User: The target is a type II toxin-antitoxin system VapC family toxin from Mucilaginibacter.

Target sequence: MQFLIDTHVLIWYLDGSEKLPDRIRNIINDTDNDIIVSIVSLWEVVIKTSKHKRLSIDITFADVYNHIVDRDYLLLNVSLQHLNTLETLTLHHGDPFDRMLIAQALTEGLTIISADRQFDAYPANVSW

Starting nanobody, numbered sequentially: EVQLVESGGGLVQAGGSLRLSCVASGIDFSNSVVAWYRQPPGNERDWVATILRDYTNYADSVKGRFTVSRDNAKNTLYLQMNSLEPEDTATYYCWDPKYPIWGQGTLVTVSS

Computed backbone of the complex, before any changes:
Amino acid sequence: MQFLIDTHVLIWYLDGSEKLPDRIRNIINDTDNDIIVSIVSLWEVVIKTSKHKRLSIDITFADVYNHIVDRDYLLLNVSLQHLNTLETLTLHHGDPFDRMLIAQALTEGLTIISADRQFDAYPANVSW
Amino acid sequence: EVQLVESGGGLVQAGGSLRLSCVASGIDFSNSVVAWYRQPPGNERDWVATILRDYTNYADSVKGRFTVSRDNAKNTLYLQMNSLEPEDTATYYCWDPKYPIWGQGTLVTVSS
Repeated sequence: MQFLIDTHVLIWYLDGSEKLPDRIRNIINDTDNDIIVSIVSLWEVVIKTSKHKRLSIDITFADVYNHIVDRDYLLLNVSLQHLNTLETLTLHHGDPFDRMLIAQALTEGLTIISADRQFDAYPANVSW
Repeated sequence: EVQLVESGGGLVQAGGSLRLSCVASGIDFSNSVVAWYRQPPGNERDWVATILRDYTNYADSVKGRFTVSRDNAKNTLYLQMNSLEPEDTATYYCWDPKYPIWGQGTLVTVSS
């Protein structure tokens, strides 16, 4: 199955954080699953580490990038079609990173893994 | 006020065809992204197809068998399902991000 994970899930996975339930960690570890990371999540990491608004004190952008490559996660770029979808979204005026993730998931038909409750309205999300 | 109503489900034998409809009122599909999802009995919702203007995309499991289309004059979304298999048995829903609640859906049962 193909899962789009958000930035916090990725960071908690890398940190070994207890905030990531074992069930979610097992989904990510299962080699039958394709884990997809959006370029938008990488952009969020760069922005937050550049502004000293840390996602994790011990995780750098290079750590995130190297992990994606080492685990053969699928990197999802932003396409024109993703932007066409984003332009039509009116679900809420939340975090622009989350809105782009919803647009990408809807366009590509992806299941989202996120602890953020604003994804509760998205039909294909993993229950926490 | 705003309604999405799915219809056209039923019992069909494997290899058969059905056409589902999703009629919208209170919103305009012509500029919306709209998608079909399905929920097999006792399972999570799966994505089936997305349509936005001329863009269409399908789940691998239905590609080549299902076709999504839209009639803007009727504000109606269609899902043409051909070569149906027992694994296609589910309740089918249309969804528009501007309409954040699920309707009743339409049940499709494919017998072997």

Model: All structures and binding outcomes here are computed predictions, not measurements.

User: Binder Trp95 rests on target Leu106 and Pro123, and binder Lys98 on target Thr90. Should W95N+K98R bind worse than its parent, the starting design?

Model: Yes, it is predicted to bind worse. No reliable binding arrangement emerges. Losing the large ring may matter, but this variant cannot separate the changes.

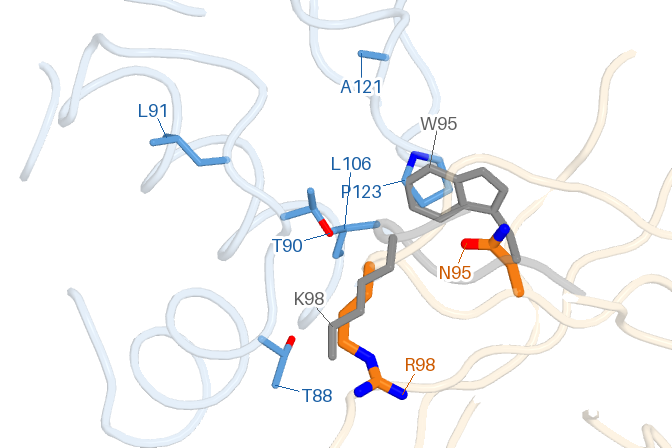
W95N+K98R near target Thr90, Leu106 and Pro123, with old side chains gray, new ones orange and target residues blue. The close-ups each come from a single predicted structure, whose polar contacts are dashed; some don't hold up in repeat predictions, and the text doesn't count them.

User: Any binding benefit from W95L alone, replacing that ring against target Leu106 and Pro123?

Model: None, it is a predicted liability. The binder's placement is uncertain. Leucine is still hydrophobic, so this patch probably needs tryptophan's broad, flat surface.

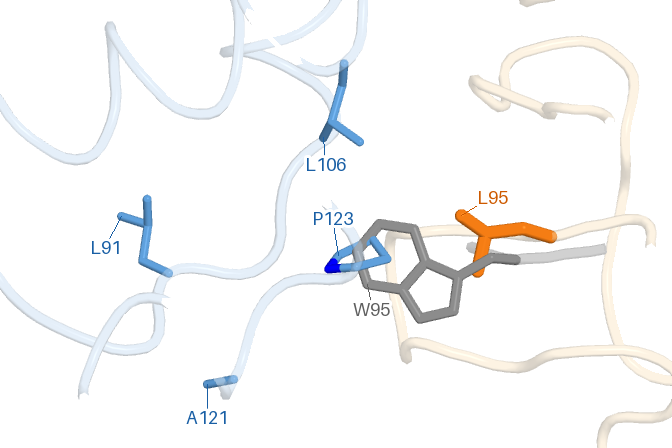
W95L beside target Leu106 and Pro123.

User: Binder Thr50 hydrogen-bonds to the backbone of target Leu106. Is T50W better, worse or equivalent?

Model: Worse, by prediction. No convincing complex forms, perhaps because tryptophan removes the bonding hydroxyl and crowds a tight site.

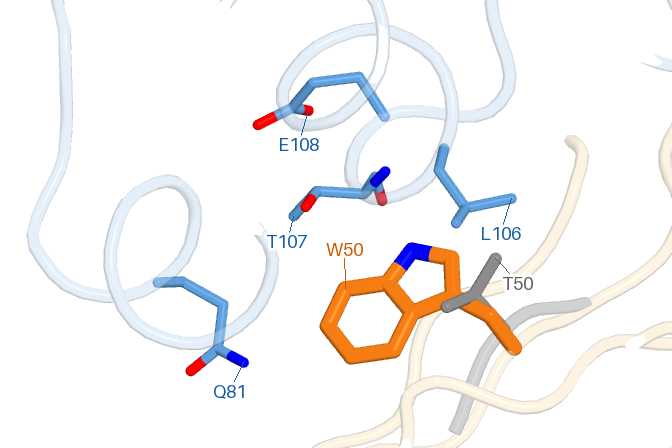
T50W overlaid on the parent's pose, near target Leu106 and Thr107.

User: Binder Asn31 grazes target Thr88, while binder Trp95 covers target Leu106 and Pro123. How does N31D+W95H compare with the parent?

Model: It probably underperforms. Its position is unresolved. Histidine may be too small to replace tryptophan, though the new aspartate could also contribute.

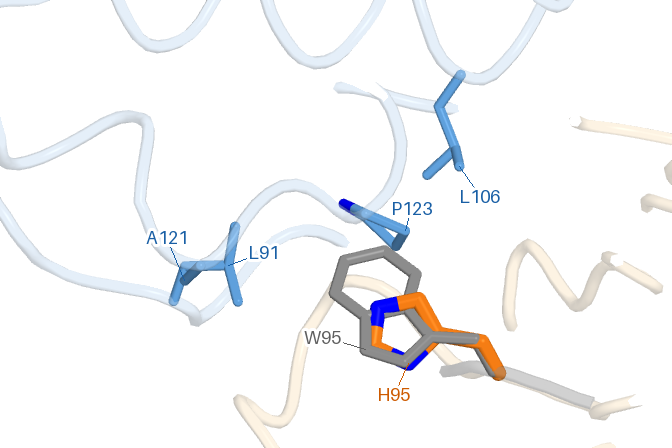
W95H overlaid on the parent's pose, near target Leu106 and Pro123.

User: Binder Arg53 forms a salt bridge with target Glu87. Should R53N bind worse?

Model: No, predicted binding is about the same, and the parent stays. Asn53 makes no lasting contact, suggesting the bridge adds little, as is common where water competes for charges.

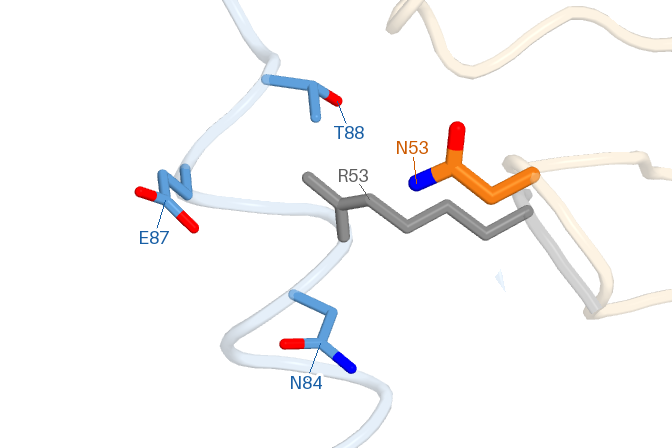
R53N near target Asn84, Glu87 and Thr88.

User: Binder Tyr55 lies against target Gln81 and Thr107, hydrogen-bonding to the latter's backbone. Any benefit from Y55N?

Model: None, it is expected to hurt. The complex becomes uncertain, and asparagine may be too short to reach those partners.

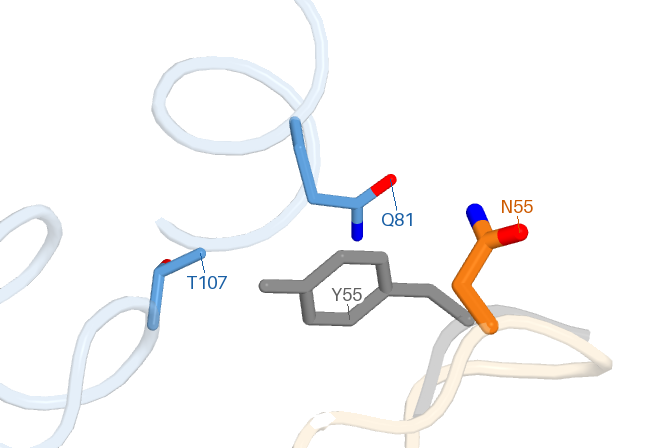
Y55N overlaid on the parent's pose, near target Gln81 and Thr107.

User: R53I+Y55N replaces both the arginine bridging to target Glu87 and that same tyrosine. Better, worse or equivalent?

Model: A worse binder in the predictions, with no dependable placement. Y55N hurts alone, so it could account for the loss.

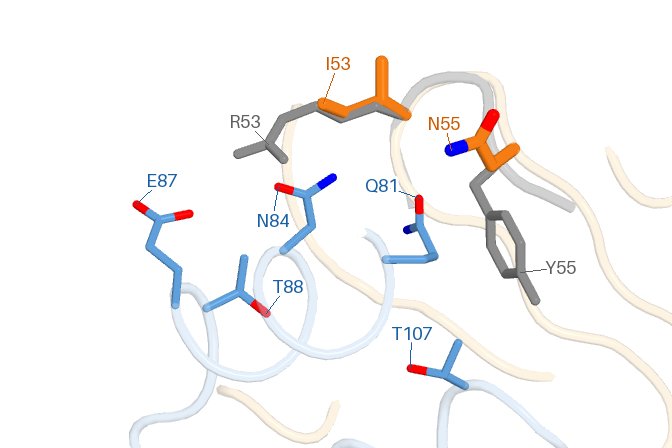
R53I+Y55N overlaid on the parent's pose, near target Gln81, Glu87 and Thr107.

User: Binder Val33, in CDR1, touches target Thr85. How does V33I compare with the parent?

Model: It probably outperforms it, and becomes the new parent. Ile33 keeps target Thr85 and reaches Leu106, while binder Pro97 gains contact with target Tyr122. The extra carbon likely fills a hydrophobic gap.

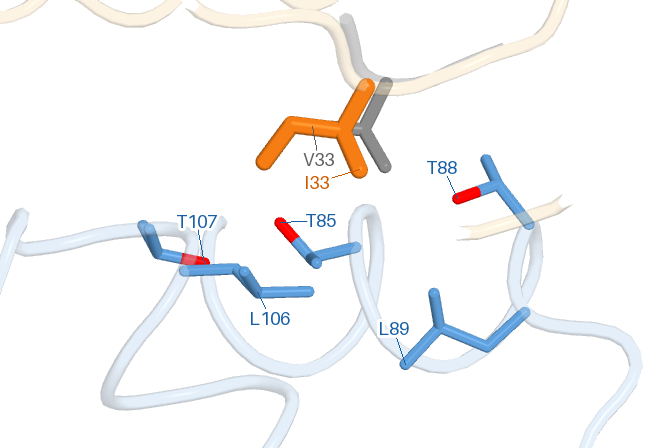
V33I near target Thr85, Leu89 and Leu106.

User: Binder Arg53 pairs with target Glu87, and Pro97 in CDR3 sits against target Leu89, Leu106 and Tyr122. Should R53P+P97E bind worse?

Model: No, it is predicted to bind better, and both changes carry forward. Pro53 only brushes target Thr88. Glu97 lies along target Leu89 and Thr90, hydrogen-bonding to Thr90's backbone and side chain. Those bonds plausibly help, although neither change is tested alone.

Nearby, binder Ile33 trades target Thr85 for Thr88 and Leu89, binder Thr50 settles against target Leu106, and binder Leu52 leaves target Asn84 and Thr88.

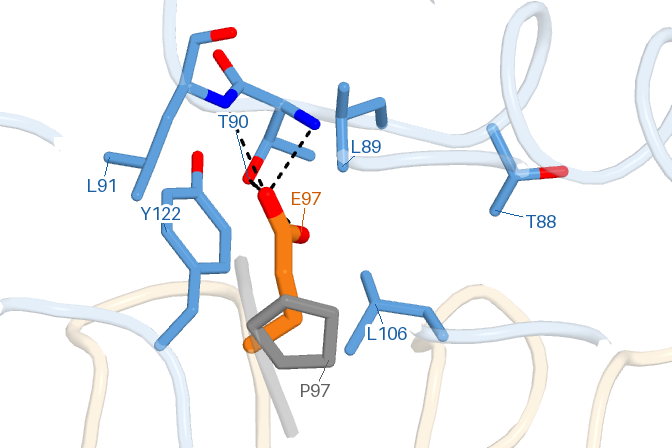
P97E near target Leu89, Thr90 and Tyr122.

User: Binder Ile33 now meets target Thr88, Leu89 and Leu106, and binder Pro53 skims that Thr88. Any benefit from I33T+P53I?

Model: None, it is a large predicted liability. No clear binding mode remains. A smaller, polar threonine probably suits the leucines poorly, but replacing the rigid proline may also matter.

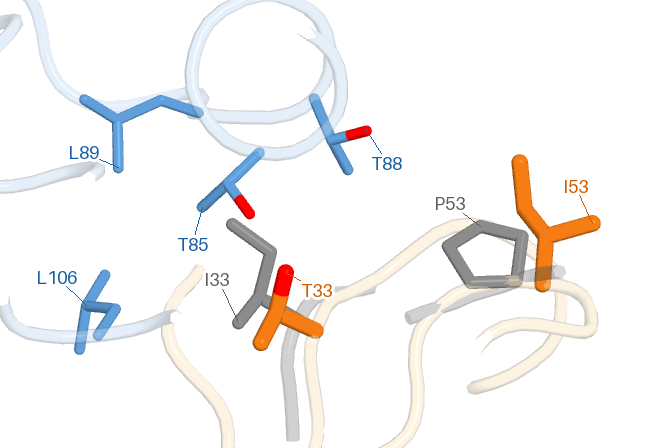
I33T+P53I overlaid on the parent's pose, near target Thr88, Leu89 and Leu106.

User: Binder Leu52, in CDR2, rests on target Thr85. Is L52H better, worse or equivalent?

Model: Far worse, as modelled. The binder cannot be placed reliably, and a rigid, polar ring may fit badly against this target helix.

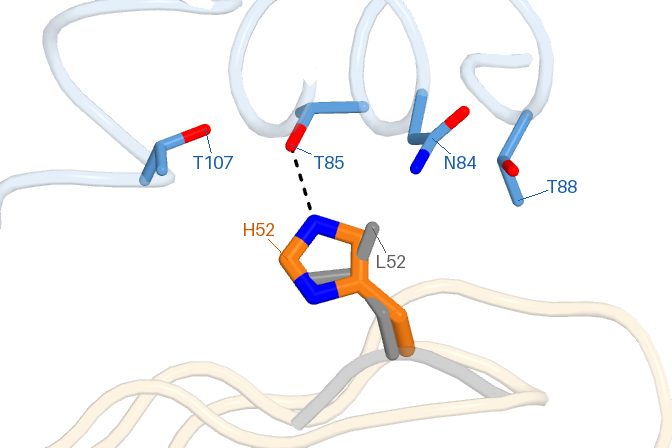
L52H near target Asn84, Thr85 and Thr88.

User: Binder Glu97 touches target Leu89 and hydrogen-bonds to Thr90. How does E97S compare with the parent?

Model: It probably underperforms. Ser97 hardly reaches target Leu89, and the Thr90 bonds disappear. Binder Ile33 also loses target Leu106, while binder Tyr55 loses target Asn84 and its bond to the Gln81 backbone. Glutamate's reach and carboxylate appear to anchor the interface.

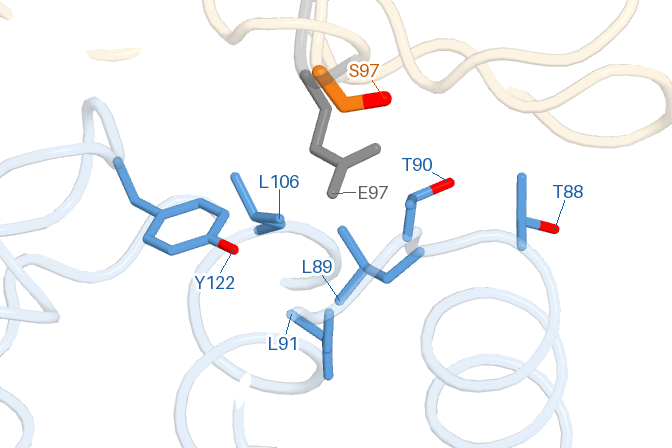
E97S near target Leu89, Thr90 and Tyr122.

User: In the parent, binder Tyr55 leans on target Gln81 and Asn84 and bonds to the Gln81 backbone. Should Y55I bind worse?

Model: Yes, predicted binding is far worse. Ile55 keeps only the packing against Gln81. Binder Ile33 loses target Leu106, and binder Asn57 loses its bond to target Gln81. This polar site likely needs a side chain that can hydrogen-bond.

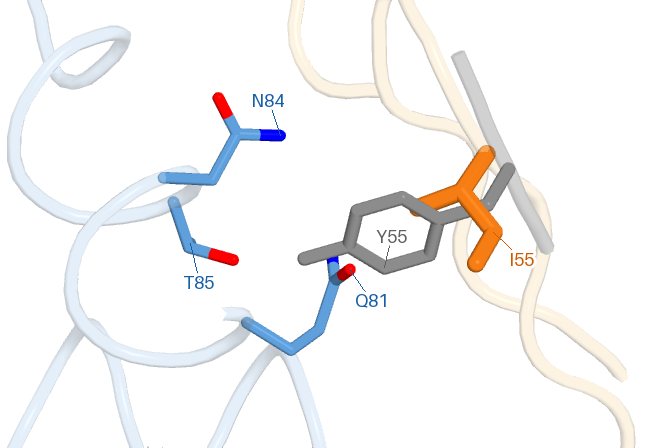
Y55I near target Gln81, Asn84 and Thr85.

User: Any benefit from L52V, shortening the binder leucine that touches target Thr85?

Model: Yes, a predicted benefit, and it joins the parent. Val52 keeps that contact, binder Ile33 regains target Thr85, and binder Tyr55 gains packing and a hydrogen bond with target Thr107. The smaller side chain may let its neighbors sit closer.

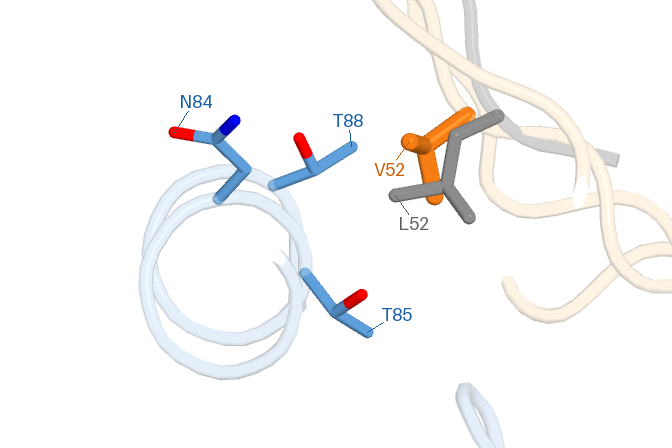
L52V near target Asn84, Thr85 and Thr88.

User: Binder Asn57 hydrogen-bonds to target Gln81 and the Thr107 backbone. Is N57E better, worse or equivalent?

Model: Far worse by prediction, with no trustworthy complex. Glutamate is longer, charged and cannot donate hydrogen bonds as the amide does, any of which could spoil the fit.

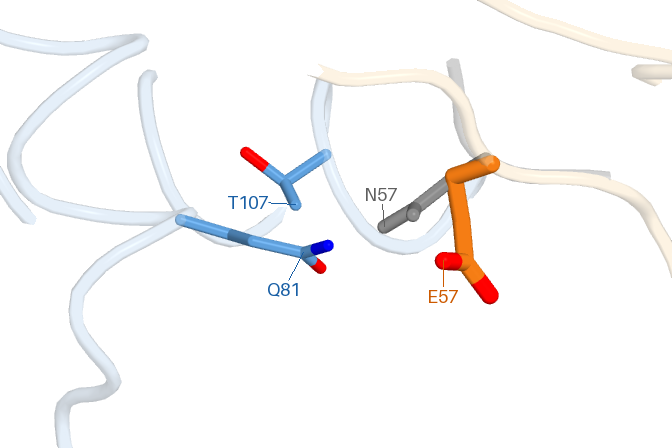
N57E overlaid on the parent's pose, near target Gln81 and Thr107.

User: Binder Asp54 lightly touches target Asn84, and binder Asn57 bonds to target Gln81 and Thr107. How does D54K+N57Q compare with the parent?

Model: It probably underperforms by a wide margin. Its placement is unclear. Glutamine keeps the amide, hinting that extra length is unwelcome at 57, but the charge reversal at 54 could be responsible too.

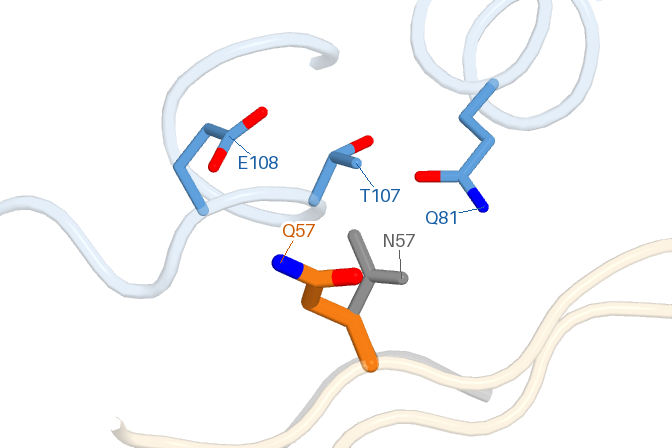
N57Q overlaid on the parent's pose, near target Gln81, Thr107 and Glu108.

User: Binder Tyr55 now contacts target Gln81, Asn84 and Thr107, with hydrogen bonds to Thr85, Thr107 and the Gln81 backbone. Should Y55Q bind worse?

Model: No, it is expected to bind better, and it is kept. Gln55 retains the Gln81 packing and backbone bond, and hydrogen-bonds to target Asn84 and Thr85. Binder Asn57 now rests against target Thr107 instead of bonding to its backbone. Glutamine seems to combine the reach asparagine lacks with the polarity isoleucine lacks.

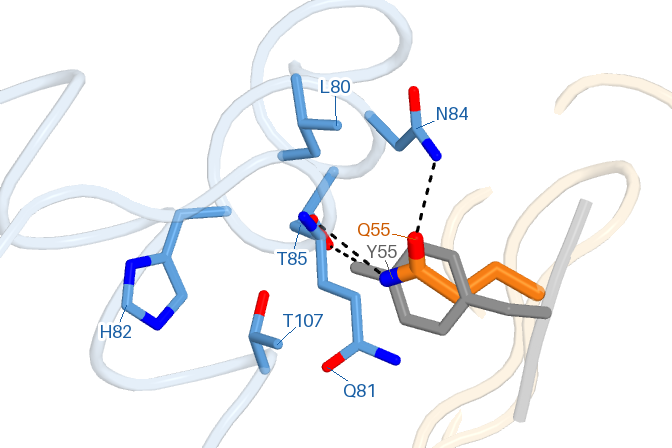
Y55Q near target Gln81, Asn84 and Thr85.

User: Which design is best overall?

Model: The one carrying V33I+L52V+R53P+Y55Q+P97E. It is predicted to bind far better than the start, with a confidently modelled interface.

Final sequence: EVQLVESGGGLVQAGGSLRLSCVASGIDFSNSIVAWYRQPPGNERDWVATIVPDQTNYADSVKGRFTVSRDNAKNTLYLQMNSLEPEDTATYYCWDEKYPIWGQGTLVTVSS

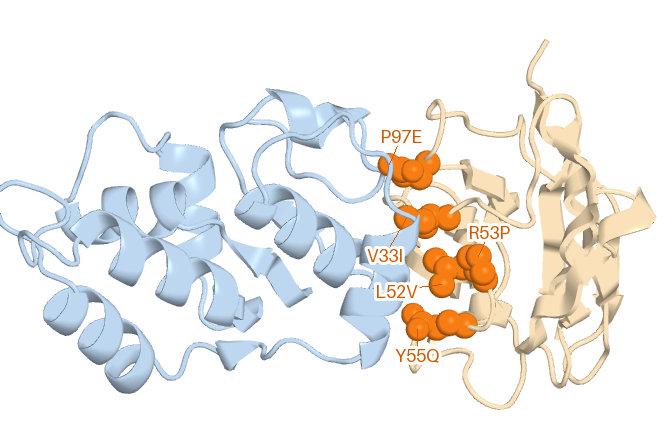
The whole final complex, with the target pale blue, the binder pale orange and side chains that differ from the start as orange spheres.

User: What does this target want from a binder?

Model: The predictions favor a hydrophobic center with polar anchors around it. In the center, binder position 95 prefers tryptophan's broad ring over target Leu106, Tyr122 and Pro123. Position 33 prefers isoleucine against target Thr85, Thr88, Leu89 and Leu106, and 52 a compact valine against target Thr85.

The anchors need hydrogen-bonding groups of suitable length: binder Glu97 for target Thr90 and Tyr122, binder Gln55 for target Gln81, Asn84 and Thr85, binder Asn57 for target Gln81, and binder Thr50 for the backbone of target Leu106. The salt bridge from binder position 53 appears dispensable. Framework residues Tyr37, Trp47 and Trp102 also touch the target, but no variant tests them.

The predictions argue against shrinking binder position 95, putting tryptophan at 50 or histidine at 52, using a short or nonpolar side chain at 55, or shortening 97 to serine. They also disfavor glutamate at 57 and, less certainly, glutamine there or a polar residue at 33.